# Designing an antibody Fv against a bacterial peptidase A9 domain-containing protein

This site poses a problem of mixed chemistry. A binder has to cover exposed hydrocarbon while also accommodating a histidine, a neighbouring aspartate and several lysines, all of which are costly to strip of water without supplying a polar partner. The target is a bacterial protein described as containing a peptidase A9 domain, and the binder is an antibody Fv.

Target sequence: MSKYNPLWQHLQNNKTDLITLSFDEIKDILGFPIDHSFLNYKKETRIYGYEVKKIFLKEKKIVFVKYEG

Starting design: VH: EVKLVESGGGLVQPGGSLSLSCAASGFTFSDYDMTWVRQPPGKALEWLALIRSEAQGGTTEYSASVKGRFTISRDNSQSILYLQMNALRAEDSATYYCTRLSIDDDARVYWGQGTTLTVSS VL: DIQMTQSPASLSVSVGETVTITCRATKNVSYNLAWYQQKQGRSPQLLVYAADDLVDGVPSRFSGSGSGTQFSLRINSLQSEDFGNYYCQHDYDDRFTFGGGTKLEIK

Numbering runs sequentially along each chain rather than following an antibody convention. Binder residues are marked heavy or light, and all others belong to the target. Every structure here, and every gain, loss or lack of change, is a computed estimate rather than a measurement.

In the starting model, heavy CDR-H3 lies against Asp35, Lys54, Ile55 and Leu57, the light chain meets the helical residues Asn40, Tyr41 and Lys43, and both chains converge on His36. Each variant is built from and compared with the baseline, the best design so far.

1. Heavy Leu50Gln is paired with light Tyr49Ser. The leucine, in CDR-H2, packs against His36, while the framework tyrosine only grazes Lys42. The modelled interface deteriorates. Heavy Gln50 hardly reaches His36 and light Ser49 has no steady partner. CDR-H3 gains packing on Leu39 and a salt bridge to Lys42, but these apparently do not make up for removing hydrophobic surface at the two substituted positions.

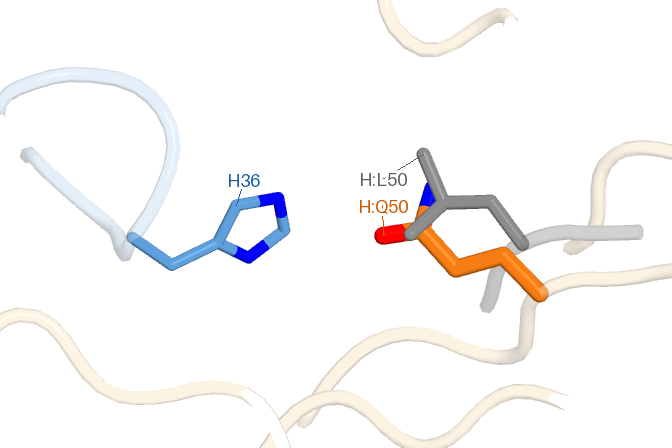
Heavy Leu50Gln beside His36, with the old side chain in gray, the new one in orange and the target in blue. Dashes in these pictures mark polar contacts in a single prediction; the text counts only contacts that most of the models share.

2. Heavy Ile103Asn comes with light Tyr92Trp. The isoleucine, in CDR-H3, rests on Asp35 and Leu57, and the CDR-L3 tyrosine on Tyr41. This variant is predicted to bind much more weakly. No reliable binding pose emerges, so its contacts cannot be read. A polar amide is plausibly a poor partner for Leu57, though the larger tryptophan could also be responsible.

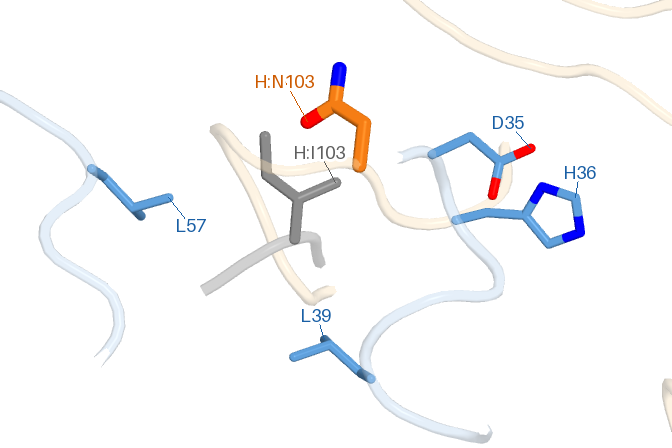
Heavy Ile103Asn with Asp35, His36, Leu39 and Leu57.

3. Heavy Ile103Gln replaces the same contact with Asp35 and Leu57, while light Asn32His changes a CDR-L1 residue lying against Asn40 and Tyr41. The pair is expected to reduce affinity sharply, and the placement of the Fv is again uncertain. Two different amides now suggest that heavy position 103 needs hydrocarbon, but each has a companion substitution that clouds the inference.

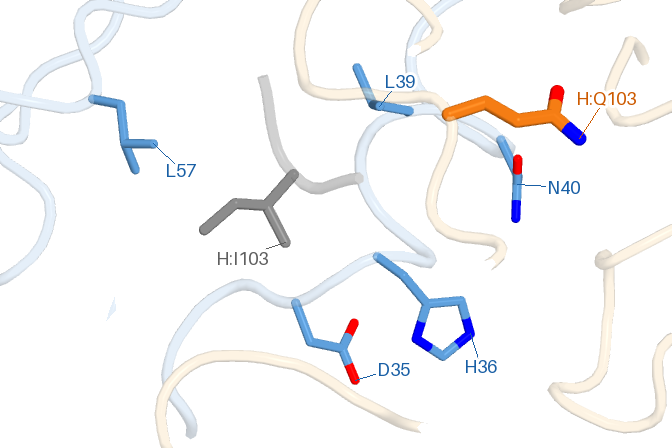
Heavy Ile103Gln among Asp35, His36, Leu39, Asn40 and Leu57.

4. Heavy Ile103Tyr puts a ring against Asp35 and Leu57, and light Ala50Ser alters a CDR-L2 residue that brushes Leu39 and Lys43. The combination is predicted to be deleterious. The tyrosine keeps both of isoleucine's partners and adds His36, while the serine makes backbone hydrogen bonds involving Leu39 and Lys43. These added contacts do not explain the loss. Perhaps a flat ring fits less well than a branched chain.

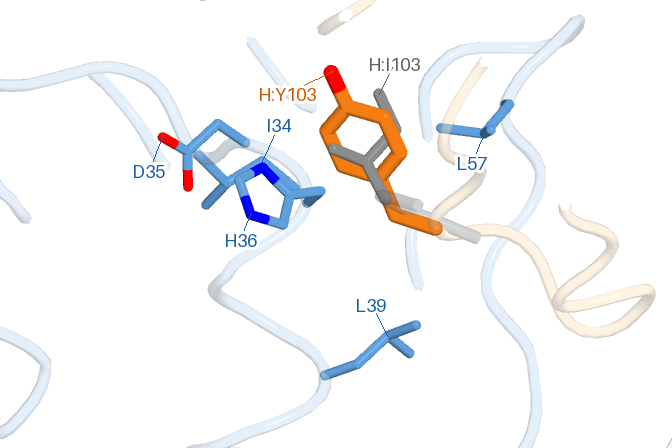
Heavy Ile103Tyr with Ile34, Asp35, His36, Leu39 and Leu57.

5. Heavy Leu101Val and heavy Asp104Lys both fall in CDR-H3, where the leucine contacts His36 and the aspartate lies against Leu57. The modelled interface deteriorates severely, leaving no dependable pose. Valine may be too short to cover His36, and the charge reversal brings a lysine toward a surface that already carries several. Their effects cannot be separated.

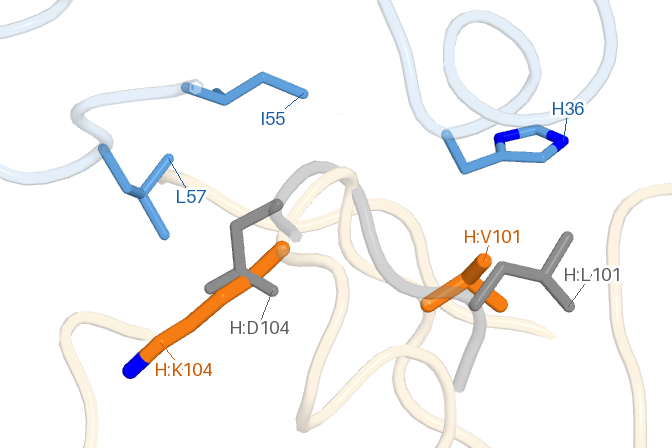
Heavy Leu101Val and heavy Asp104Lys near His36, Ile55 and Leu57.

6. Heavy Ser102His is combined with light Phe96Gln. The CDR-H3 serine makes only glancing contact with His36 and Leu39, whereas the CDR-L3 phenylalanine packs against His36. Weaker binding is predicted, and the model does not settle on a trustworthy arrangement. Losing the aromatic neighbour of His36 is one plausible cause, although the new histidine may contribute.

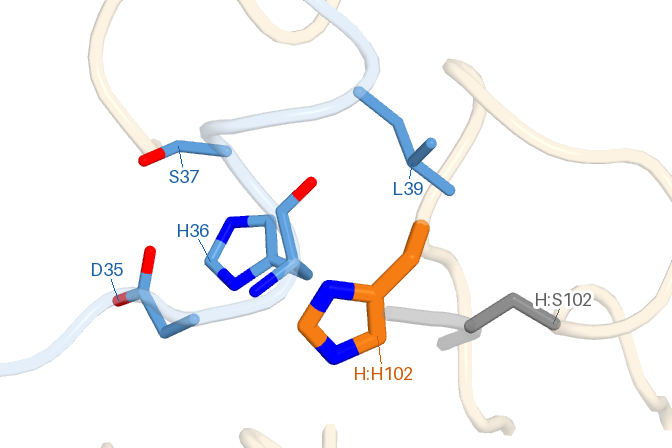
Heavy Ser102His with Asp35, His36, Ser37 and Leu39.

7. Heavy Asp33His accompanies heavy Ile103Leu. The CDR-H1 aspartate sits near the like charge of Asp35, packs on His36 and hydrogen bonds to both its side chain and its backbone. The isoleucine touches Asp35 and Leu57. Together the substitutions are predicted to be strongly deleterious, with no credible pose. The aspartate's fit to His36 may be worth more than the repulsion costs, or leucine may have the less suitable shape despite being just as hydrophobic.

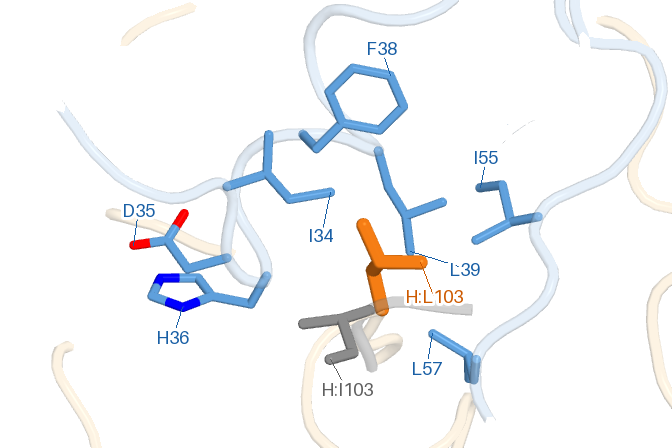
Heavy Ile103Leu with surrounding residues including Asp35, His36, Leu39, Ile55 and Leu57.

8. Heavy Ala55Tyr and heavy Ser102Trp enlarge two small residues. The CDR-H2 alanine just reaches Pro33, and the serine skims His36 and Leu39. The net effect is predicted to be neutral, so the baseline stays. Heavy Tyr55 packs on Phe23 and Lys60 and hydrogen bonds to Asp24, while heavy Trp102 covers Leu39. Elsewhere, light Asp53 gains a salt bridge to Lys42. The cost of accommodating the rings may cancel these gains, or one substitution may offset the other.

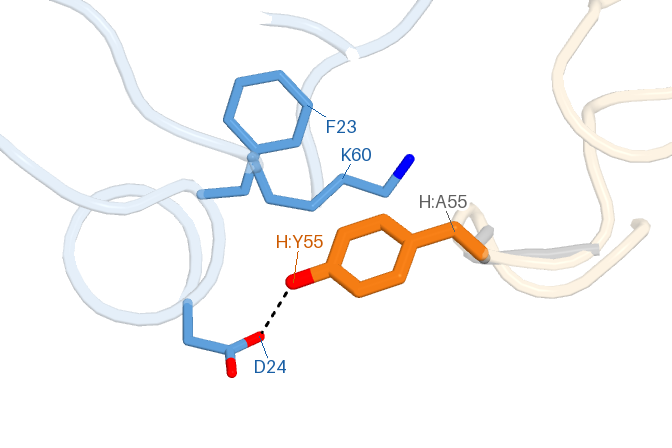
Heavy Ala55Tyr with Phe23, Asp24 and Lys60.

9. Light Tyr31Asn and light Asp52Gln both change partners of Lys43: the CDR-L1 tyrosine packs against it and the CDR-L2 aspartate forms a salt bridge with it. The modelled interface improves, and both substitutions enter the baseline. Light Asn31 hydrogen bonds to the backbone of Asn40, while light Gln52 makes no lasting contact. Light Asp53 now packs against Lys43 as well as pairing with its charge, and light Asn32 loses its packing on Asn40. One well-placed carboxylate may be enough for this lysine, with the backbone bond helping to locate the light chain, but neither substitution is tested alone.

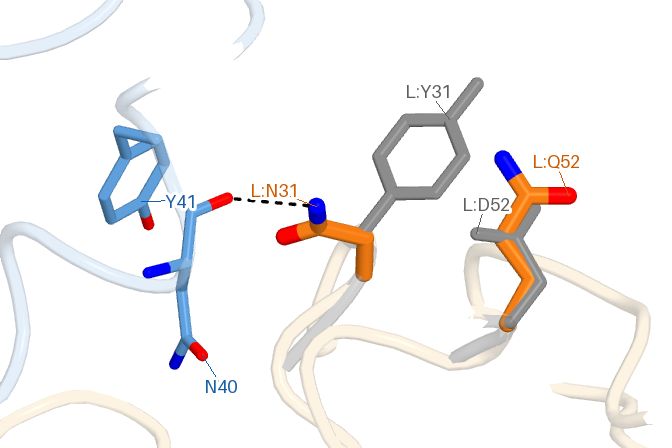
Light Tyr31Asn and light Asp52Gln, with Asn40 and Tyr41 drawn on the target.

10. Heavy Tyr32Val and heavy Asp33Asn alter adjacent CDR-H1 residues. In the current baseline the tyrosine lies on Leu57, and the aspartate packs on His36 close to Asp35. A large reduction in affinity is expected, and the pose becomes uncertain. Asparagine keeps roughly the shape of aspartate, so the charge itself may matter beside His36. Alternatively, valine may fall short of Leu57.

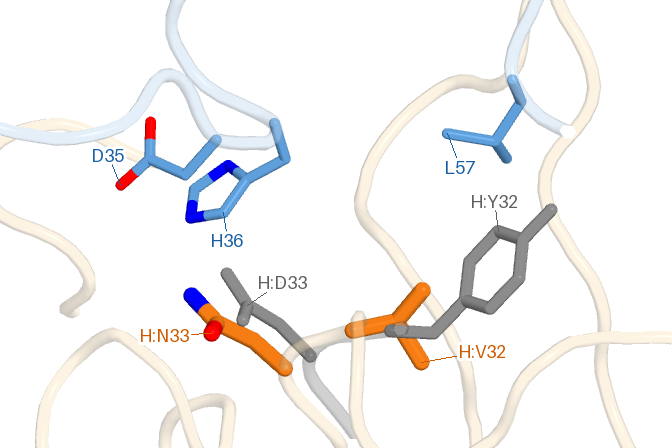
Heavy Tyr32Val and heavy Asp33Asn near Asp35, His36 and Leu57.

11. Heavy Ser102Tyr is made alone, at the serine that lightly touches His36 and Leu39. The variant is predicted to bind far more weakly and has no convincing pose. Here the effect belongs to a single substitution, yet its cause is unclear. Bulk alone is an incomplete explanation, since tryptophan is accommodated in variant 8, albeit with a second substitution and an earlier baseline.

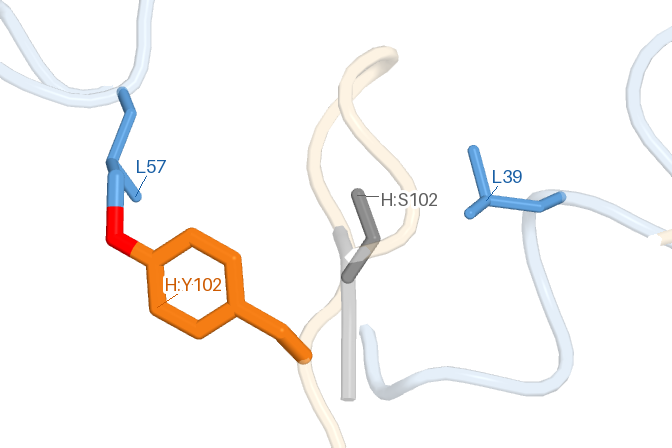
Heavy Ser102Tyr with Leu39 and Leu57.

12. Heavy Gln56Thr shortens a CDR-H2 residue that packs on Pro33 and Asp35 and hydrogen bonds to the Pro33 backbone. The substitution is expected to enhance affinity and is carried forward. Threonine retains only the packing on Pro33, so the contacts offer no direct explanation. A compact, neutral side chain may cover the proline with less loss of flexibility than glutamine incurs.

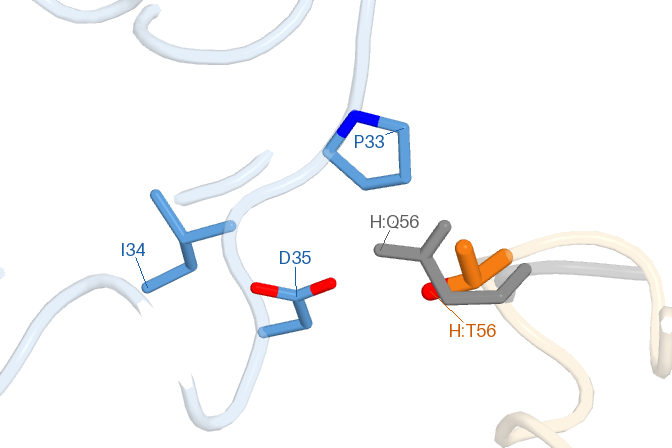
Heavy Gln56Thr beside Pro33, Ile34 and Asp35.

13. Light Asp53Met replaces the CDR-L2 residue that both packs against Lys43 and forms a salt bridge with it. The prediction is for weaker binding. Methionine preserves the packing but cannot pair with the charge. With light Asp52 already gone, this probably removes the last charge partner of Lys43, and contact with the lysine's hydrocarbon stem seems insufficient.

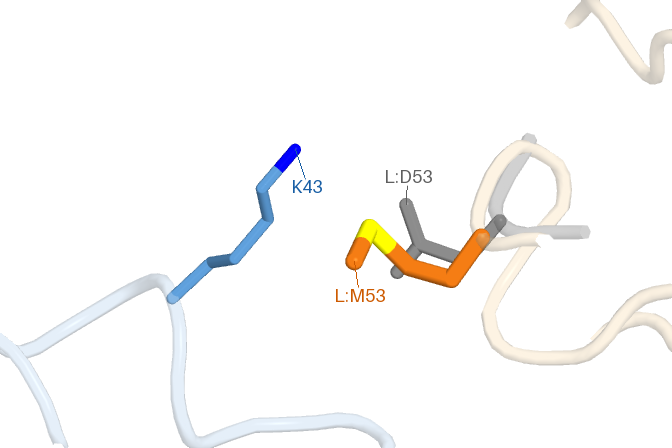
Light Asp53Met beside Lys43.

14. Heavy Thr56Asp is paired with heavy Ile103Tyr. The threonine touches Pro33, and the isoleucine now contacts Ile34, Asp35 and Leu57. The modelled interface deteriorates markedly. Heavy Asp56 stays on Pro33 but brings a negative charge close to Asp35. The tyrosine spreads onto Phe23, His36 and Leu39 as well, while heavy Asp33 loses a hydrogen bond to His36. Repulsion and a displaced polar contact could both contribute. As in variant 4, broader contact by this tyrosine comes with a poorer result.

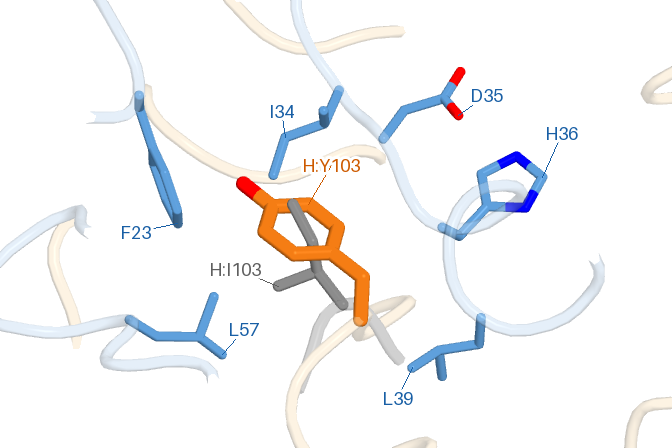
Heavy Ile103Tyr among Phe23, Ile34, Asp35, His36, Leu39 and Leu57.

15. Heavy Asp33Tyr, on its own, replaces the aspartate that hydrogen bonds to His36 near Asp35. It is predicted to be highly deleterious. The tyrosine hydrogen bonds to Asp35 and packs on Asp35 and His36, but the bond to His36 disappears. Heavy Ile103 gains neighbours, while heavy Asp105 loses its packing and backbone hydrogen bond at Ile55, suggesting that CDR-H3 shifts. Along with the histidine and asparagine variants, this implies that a small carboxylate suits the position despite the nearby like charge.

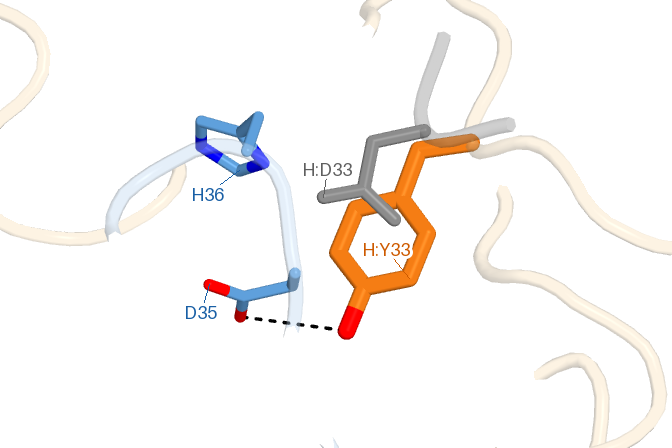
Heavy Asp33Tyr with Asp35 and His36.

16. Heavy Tyr32Leu comes with light Asp93Gln. The tyrosine packs on Leu57, and the CDR-L3 aspartate has no consistent target contact. This variant is predicted to bind more tightly and becomes the baseline. Leucine keeps the contact with Leu57, and glutamine remains without a partner. Heavy Ile103 gains packing on Phe23, while heavy Asp33 loses its hydrogen bond to His36, so that bond alone cannot account for the aspartate's value. Leucine may fit Leu57 more snugly than tyrosine while reaching farther than valine, though removing the light-chain charge could also help.

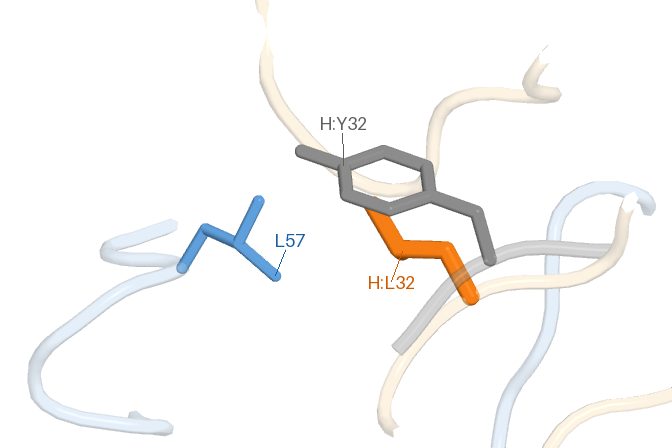
Heavy Tyr32Leu beside Leu57.

Variant 16 is the best design overall. It carries heavy Tyr32Leu and Gln56Thr together with light Tyr31Asn, Asp52Gln and Asp93Gln. Its modelled interface is far better than the starting one and is predicted with confidence.

Final design: VH: EVKLVESGGGLVQPGGSLSLSCAASGFTFSDLDMTWVRQPPGKALEWLALIRSEATGGTTEYSASVKGRFTISRDNSQSILYLQMNALRAEDSATYYCTRLSIDDDARVYWGQGTTLTVSS VL: DIQMTQSPASLSVSVGETVTITCRATKNVSNNLAWYQQKQGRSPQLLVYAAQDLVDGVPSRFSGSGSGTQFSLRINSLQSEDFGNYYCQHDYQDRFTFGGGTKLEIK

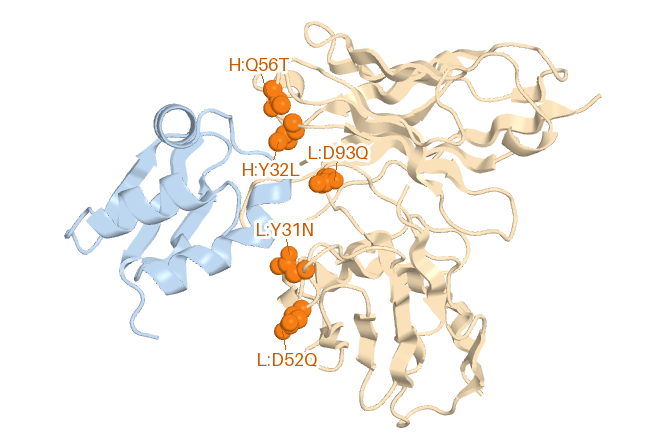
The final complex, with the target in pale blue, the binder in pale orange and the side chains that differ from the start as orange spheres.

For this target, the predictions favor a close enclosure of His36 by heavy Asp33, heavy Leu101 and light Phe96, with a hydrogen bond from light Asp94. They favor aliphatic side chains at Leu57, supplied by heavy Leu32 and heavy Ile103, the latter also reaching Phe23 and Asp35. Every replacement of that isoleucine fares worse, although always in a pair of substitutions.

Around this centre, the preferred design uses small polar groups: light Asn31, Asn32 and Asp91 hydrogen bond to Asn40, and light Asn32 also engages Tyr41. Carboxylates meet the lysines, with light Asp53 at Lys43, heavy Asp31 at Lys60 and heavy Asp105 at Lys54, where it also bonds to the Ile55 backbone. Heavy position 56 does best with compact, neutral threonine.

The predictions argue against replacing heavy Asp33 merely to relieve repulsion, removing the remaining charge partner of Lys43, or placing tyrosine at heavy position 102. Less directly, they discourage further negative charge near Asp35 and the loss of hydrophobic cover around His36. Large rings that add contacts bring no predicted net gain in any variant here, so fit appears to matter more than the extent of contact.